Researcher: The target is the polyketide cyclase / dehydrase and lipid transport protein from Euzebya, or possibly one domain of it.

Target sequence: MSGVASPTPLEAWDEVFVRCTRQQVNAVIVDPASWGVWWPGMVVEQLDDRRFDLTITARAPIPARHHLVVTVDRVRPRDKGLEFSVSGDLDGSGEFFHLDGPRGVVVNHLLRGTTSRRLPRIWLAAHRAIVRAGLTSLKDRMEGGLPPGTEPDRALLAHQAEEMRIFAQEVAQDLAEKAAMAAAAQDATSQPGEGG

Starting minibinder: RFFILDRDDIRFLEYYFNPFRPFFRSNTFFNSIDDLISRLEAIAAMIARLIRGDGDDDDHRFLPIFFSDPFLRFFLRFVLRLLRRRR

A model of the two together, with the target as the first chain:
Amino acid sequence: MSGVASPTPLEAWDEVFVRCTRQQVNAVIVDPASWGVWWPGMVVEQLDDRRFDLTITARAPIPARHHLVVTVDRVRPRDKGLEFSVSGDLDGSGEFFHLDGPRGVVVNHLLRGTTSRRLPRIWLAAHRAIVRAGLTSLKDRMEGGLPPGTEPDRALLAHQAEEMRIFAQEVAQDLAEKAAMAAAAQDATSQPGEGG
Amino acid sequence: RFFILDRDDIRFLEYYFNPFRPFFRSNTFFNSIDDLISRLEAIAAMIARLIRGDGDDDDHRFLPIFFSDPFLRFFLRFVLRLLRRRR
């Protein structure tokens, strides 16, 4: 079995409703370097300006480890989402985009591609569970862990706003730390005095 | 032997074995009537934008997929009946 691309194209569309503005949720999605902050089981290593190595571990129903490289193709203007290519366990493309509503935003995750894995539909089903767990965690973090469906009183809304602020700061700090480490590594490899 | 499953493990299991389209299939999606209604209000707002001619490219992409799925149309009718009771 040589592992050549699957003859069946794979496609998945998953979504979650989040009680926040499009701008708020897009700010934590737009840079994959910090997806590990909120996406359960995900470890992200930035390979270069646009490429990110993802290792995603799921424990149930069967332990699984998925490996993907995400390449950011386009950060959409006006906080409308992120377009990316994937390679590794899936070769194809993906996208986050948003649907505004009066009480929040529907965050959409689209994935298309092919896999060389032996059971491609089973692989995709497991991967969709990983995506849905990520989307659910994103909702929980943005909403401050409030139970869905209950209109919060003023104290709970203040709690949600504080938790959302903390989460956004956590993502921003993680991005700043990774940018600082990348700059330090660049300086170390680019020291003057030697010819290339 | 079975391990004690936590909430994330149960979510992975439900997603893995749910045969219906994910838009309305997840236990997470239906955890709350208010959350379901809010999601459908977002869809209704998208439809209103498209009717007014104010829809963007994301609205245009979403609408055909939503209306091509008979399960989504069924759930929309069901929830619209519930919304009449709530004002």

Modeller: Every structure and every effect on binding here is predicted by a model, not measured.

Researcher: The first mutant changes the binder at R7→A and R21→N in helix 1, and R61→E in helix 3. How does it fare?

Modeller: It is strongly disfavored by the calculation and has no reliable pose. R7 and R21 have no steady target contacts, but R61 forms a salt bridge with target E95. Glutamate would put two acids together, a likely cause. The starting design remains the parent.

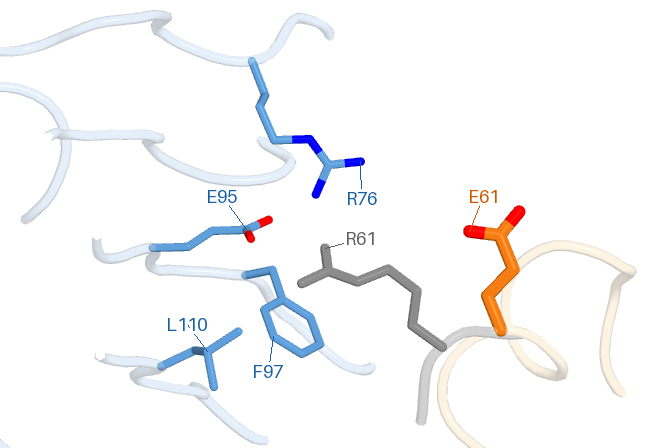
R61→E overlaid on the parent's pose near target R76, E95 and F97, with the old side chain gray, the new one orange and target residues blue. Here and below, any dashes link polar atoms that lie close in one sampled model; some don't hold up in repeat predictions, and the text doesn't count them.

Researcher: What about E14→R and F23→Y in helix 1, with R39→L in helix 2?

Modeller: This mutant outperforms the parent in silico, so all three mutations carry forward. Position 39 trades a salt bridge with target E15 for hydrophobic packing against target V106, while binder S26 gains a hydrogen bond to E15. Positions 14 and 23 make no steady contact, which points to the leucine without proving it responsible.

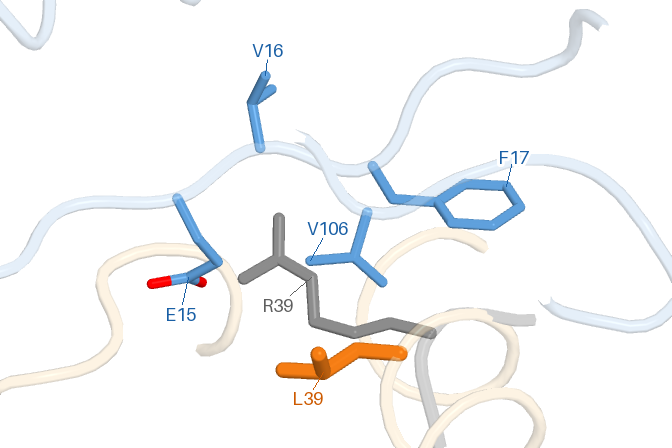
R39→L beside target E15, F17 and V106.

Researcher: And S26→K, in the loop after helix 1?

Modeller: It underperforms in silico. Serine's hydroxyl bonds to target E15. Lysine could in principle pair with that acid, but may be too long here; the mutant's placement is too uncertain to tell.

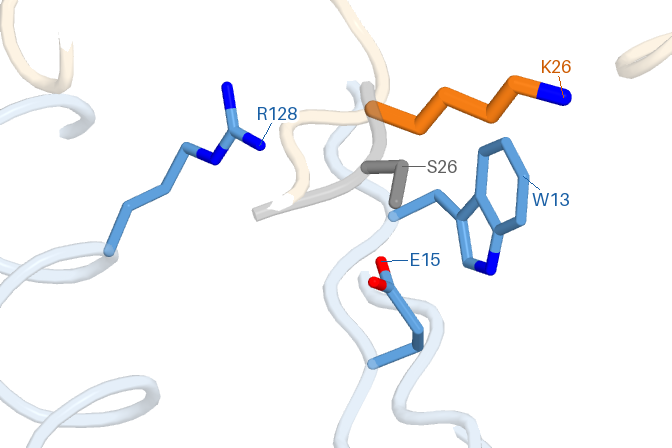
S26→K overlaid on the parent's pose near target W13, E15 and R128.

Researcher: What does D58→H do in helix 3?

Modeller: The calculation strongly disfavors it. Aspartate pairs with target R76 and rests against target F97. Mostly neutral histidine probably cannot replace that charge pairing, and no dependable pose emerges.

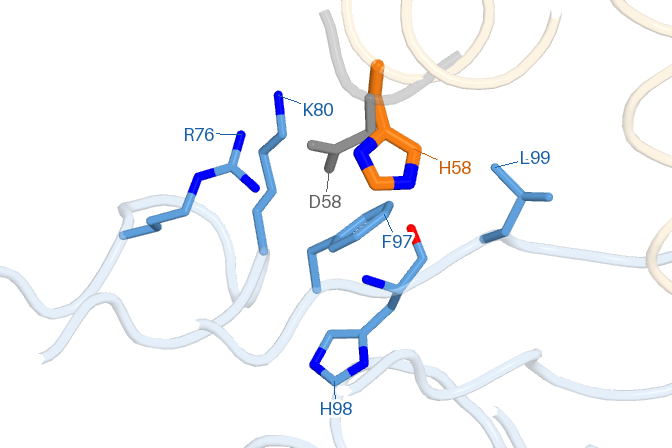
D58→H overlaid on the parent's pose near target R76, K80 and F97.

Researcher: How about R25→I in helix 1, S32→L in the following loop, and R61→Q?

Modeller: The mutant underperforms badly in silico, with no settled pose. R25 only grazes target R128, and S32 grazes target P148 and G149. The clearer loss is the bridge from R61 to target E95, which neutral glutamine cannot form.

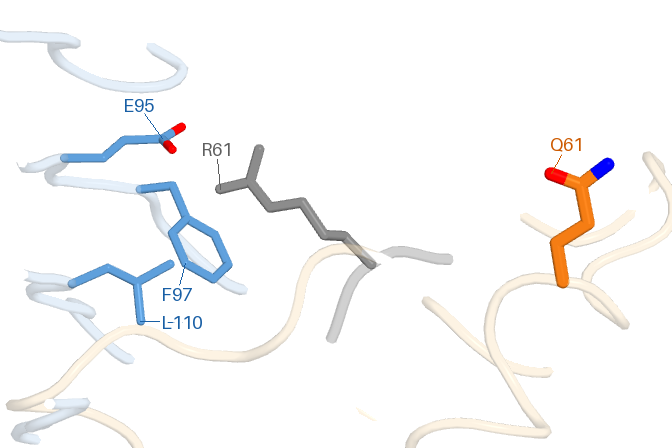
R61→Q overlaid on the parent's pose near target E95, F97 and L110.

Researcher: And I37→Y in helix 2?

Modeller: It is about level with the parent in silico and is not kept. Isoleucine has no steady contact, and tyrosine just brushes target R103. Contacts appear elsewhere, including a salt bridge from binder R11 to target D140, but bring no predicted benefit.

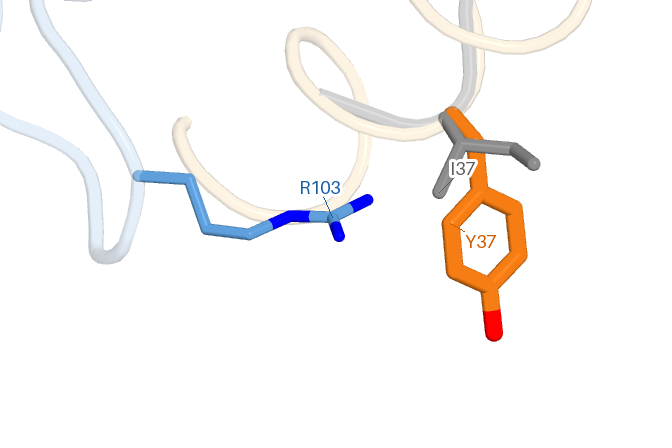
I37→Y beside target R103.

Researcher: What happens with M46→L in helix 2, plus D59→E and R61→D in helix 3?

Modeller: They are heavily disfavored by the calculation, which cannot place the binder reliably. In the parent, M46 lies against target L99, which D59 hardly reaches. Aspartate at 61 would face target E95, so repulsion is plausible, though altered packing at 46 may contribute.

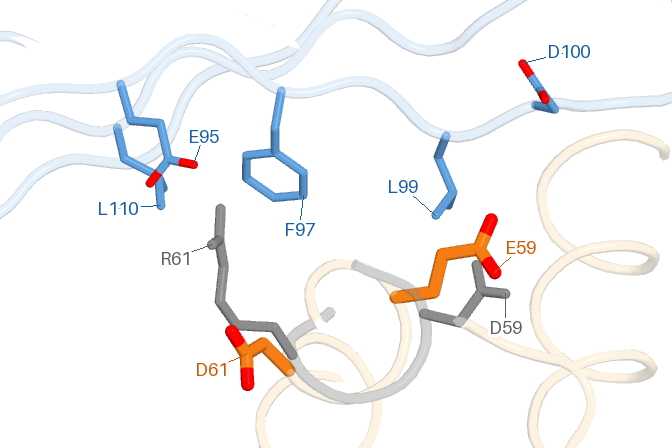
R61→D and D59→E overlaid on the parent's pose near target E95, F97 and L99.

Researcher: And S32→T with R49→L in helix 2 and D58→Q?

Modeller: This mutant underperforms by a wide margin in silico, and its pose is uncertain. S32 and R49 make only glancing contacts, the latter with target L99 and D100. Removing the charge that pairs D58 with target R76 is the likeliest explanation.

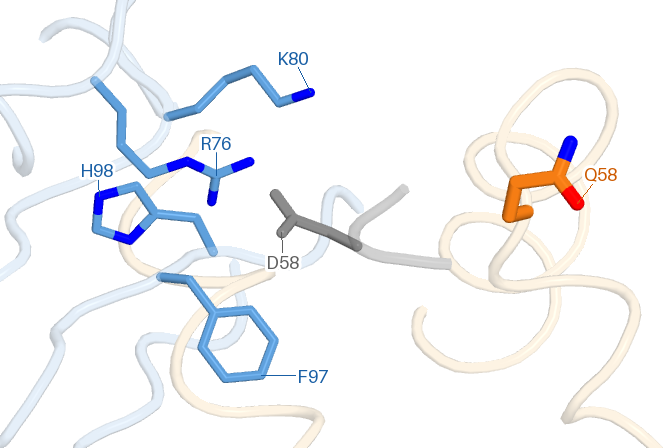
D58→Q overlaid on the parent's pose near target R76, K80 and F97.

Researcher: What about E41→R alone, in helix 2?

Modeller: It is sharply disfavored by the calculation. Glutamate sits against target P102 and bridges to R103 in the same target loop. Reversing the charge presumably turns attraction into repulsion, and no convincing pose remains.

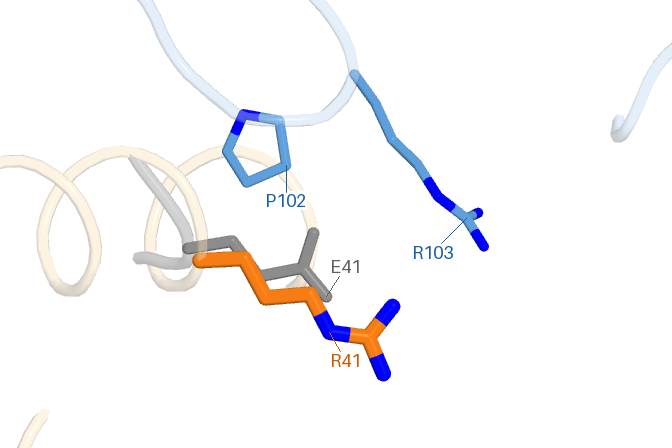
E41→R overlaid on the parent's pose near target P102 and R103.

Researcher: How do N31→R in the loop, A42→T in helix 2 and I65→R in helix 3 fare?

Modeller: The calculation favors them, and this mutant becomes the parent. Position 31, previously without a steady contact, now lies against target T136 and pairs with target D140. T42 packs against target G101, which alanine only skimmed. R65 keeps isoleucine's packing against target W13, adding a hydrogen bond to its backbone and a salt bridge with target E15, despite target R128 nearby.

The pose also shifts: binder R14 pairs with target E151, while S26 and L39 let go of target E15 and V106, respectively. No single mutation can take the credit.

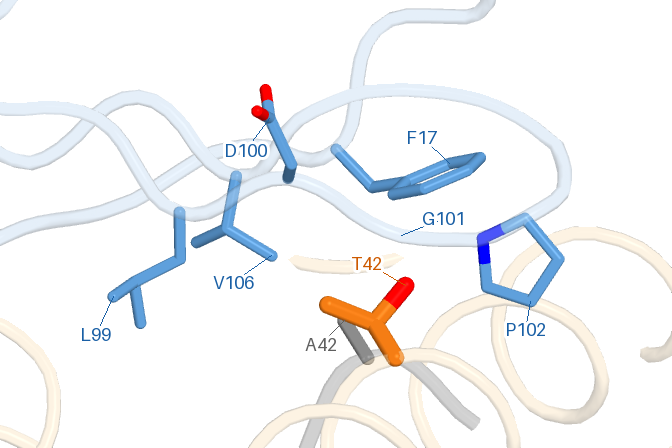
A42→T beside target L99, G101 and P102.

Researcher: What about D35→W in helix 2, with R61→H and R65→H?

Modeller: The mutant underperforms severely in silico and lacks a trustworthy pose. D35 bridges to target R19 and K139, R61 to target E95, and R65 to target E15. Largely neutral rings would give up all these charge pairs.

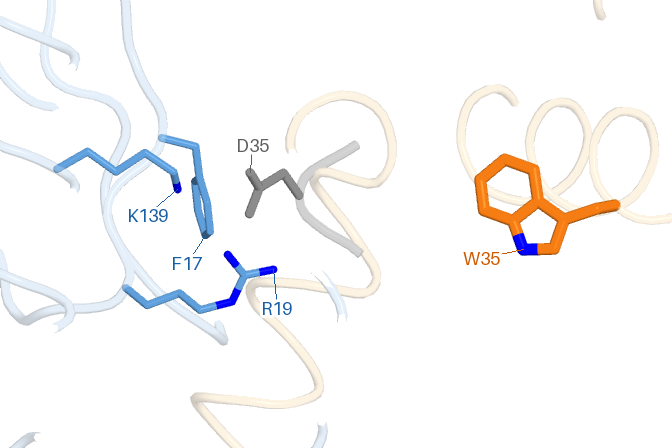
D35→W overlaid on the parent's pose near target F17, R19 and K139.

Researcher: And the loop mutations F29→N and R31→L, with R65→L?

Modeller: They are disfavored by the calculation. N29 loses the ring's packing against target E15 and V106, and L31 loses the bridge to target D140. In a shifted pose, L65 nestles against target W13, F97 and L110 but lacks arginine's polar bonds. The new hydrophobic contacts apparently fail to cover the combined losses.

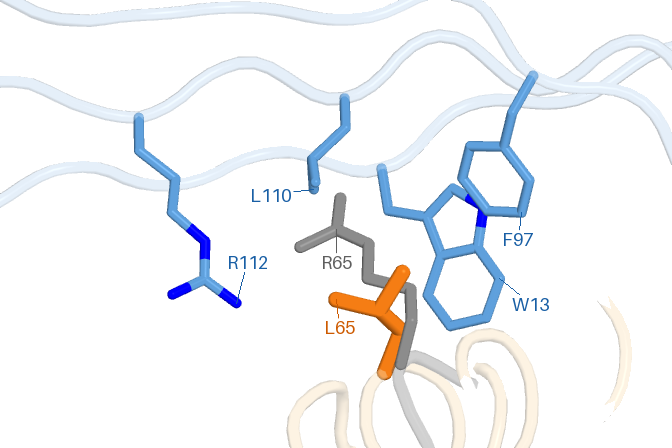
R65→L near target W13, F97 and L110, with the parent overlaid on the mutant's pose.

Researcher: What does D58→Y do?

Modeller: It underperforms the parent in silico. Tyrosine lies against target R76, K80 and F97, but the salt bridge to R76 becomes a hydrogen bond. Together with the histidine and glutamine mutants, this suggests that charge matters more here than extra packing.

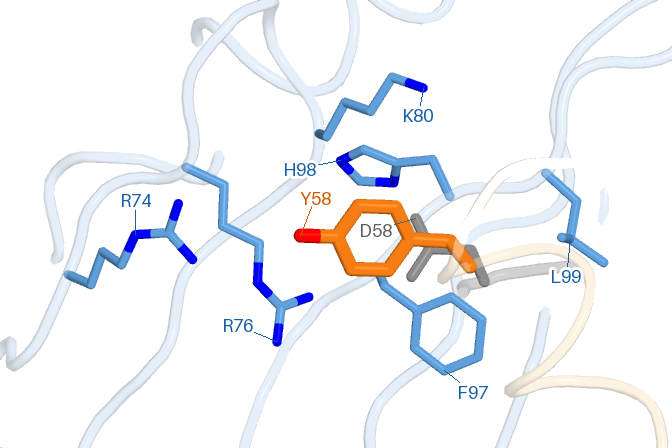
D58→Y beside target R76, K80 and F97.

Researcher: How about L5→I near the binder's N-terminus, with D35→S and E41→Y?

Modeller: The calculation strongly disfavors this mutant and leaves its placement unresolved. L5 bonds to target R103 through its backbone, which isoleucine could also do. The likelier damage is removing the acids that pair with target R19, K139 and R103.

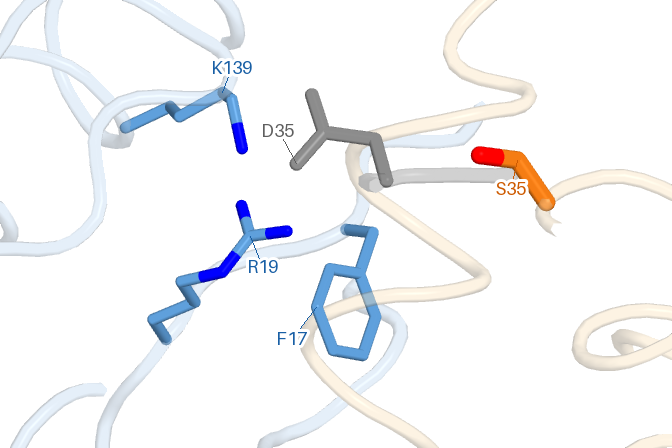
D35→S overlaid on the parent's pose near target F17, R19 and K139.

Researcher: And R14→Q and R61→M, with F62→Q in helix 3?

Modeller: In silico this mutant greatly underperforms, with no clear pose. The substitutions remove the charges paired with target E151 and E95. They also replace a ring lying against target W13, L99, V106 and N108 with a polar side chain, probably ill suited to that mostly hydrophobic patch. These effects cannot be separated.

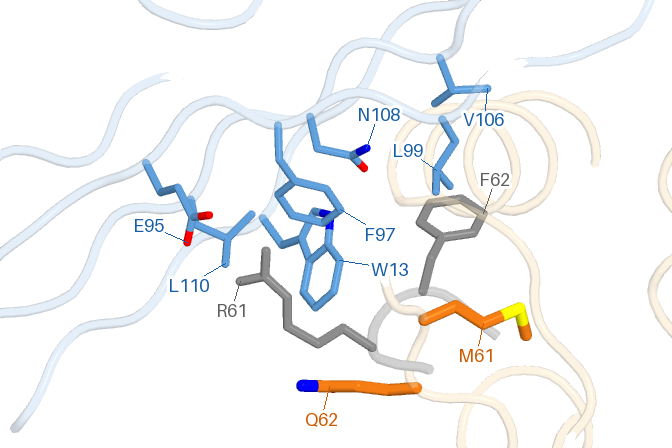
F62→Q and R61→M overlaid on the parent's pose near target W13, E95, L99 and V106.

Researcher: What about D69→F, in the loop after helix 3?

Modeller: It is favored by the calculation and carries forward. Aspartate has no steady contact, whereas phenylalanine rests against target E15. Binder D35 and L39 also gain packing against target F17, and T42 against target L99. Both the added surface and the removal of an acid near E15 may help.

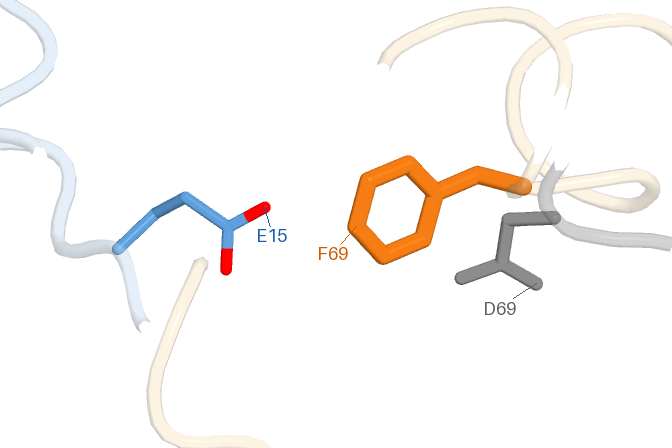
D69→F beside target E15.

Researcher: And D34→E in helix 2?

Modeller: It underperforms in silico. D34 makes a backbone hydrogen bond to target R19 and sits against target G149, while glutamate contacts target P148 instead. With the charge unchanged, the extra length seems to spoil the fit.

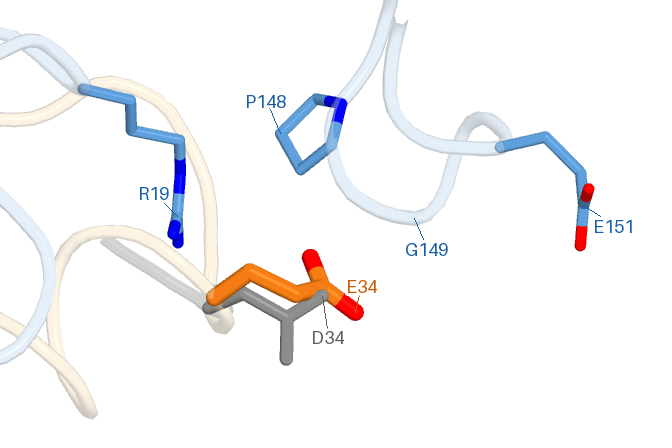
D34→E beside target R19, P148 and G149.

Researcher: How do L5→A, L39→F and F62→M fare together?

Modeller: The calculation disfavors them. F39 keeps target F17 and adds V106, while M62 keeps target L99 and N108 and exchanges V106 for W13 and F97. However, position 5 loses its hydrogen bond to target R103, binder F29 its backbone pairing with target F17, and binder R14 its bridge to target E151. Those losses may outweigh the added packing.

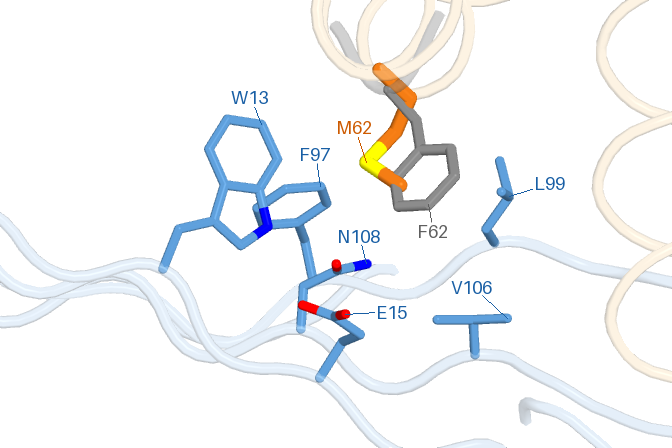
F62→M beside target W13, F97, L99 and N108.

Researcher: Which design comes out best?

Modeller: The one carrying E14→R, F23→Y, N31→R, R39→L, A42→T, I65→R and D69→F. It far outperforms the start in silico, and its interface is confidently predicted.

Final sequence: RFFILDRDDIRFLRYYFNPFRPYFRSNTFFRSIDDLISLLETIAAMIARLIRGDGDDDDHRFLPRFFSFPFLRFFLRFVLRLLRRRR

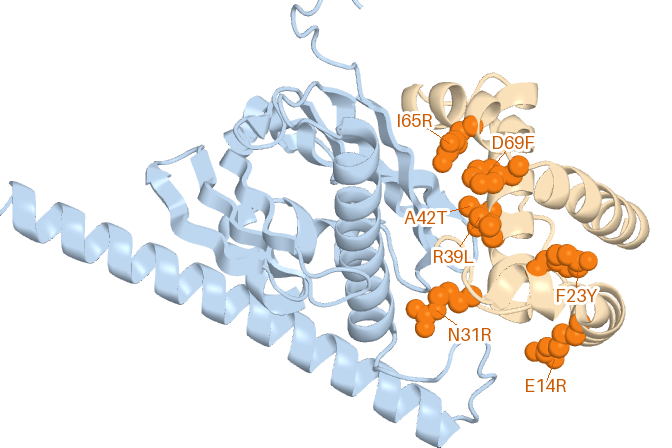
The final complex, with the target pale blue, the binder pale orange and side chains that differ from the start as orange spheres.

Researcher: What does this target want from a binder?

Modeller: The predictions favor matched charges around a hydrophobic patch on the target's strands. Binder positions 41 and 58 want acids facing target R103 and R76, as single mutations indicate. D35 facing target R19 and K139, and R61 facing target E95, also look important, though they only ever change alongside other positions. Arginines at 14, 31 and 65 reach target E151, D140 and E15.

For packing, the favored design sets F29, L39, T42, M46 and F62 against the surface formed by target F17, L99 and V106, with phenylalanine preferred over aspartate at 69. The predictions argue against neutralizing or reversing the acids at 35, 41 and 58 or the arginine at 61, lengthening D34, putting lysine at 26, or gaining packing at the cost of backbone hydrogen bonds.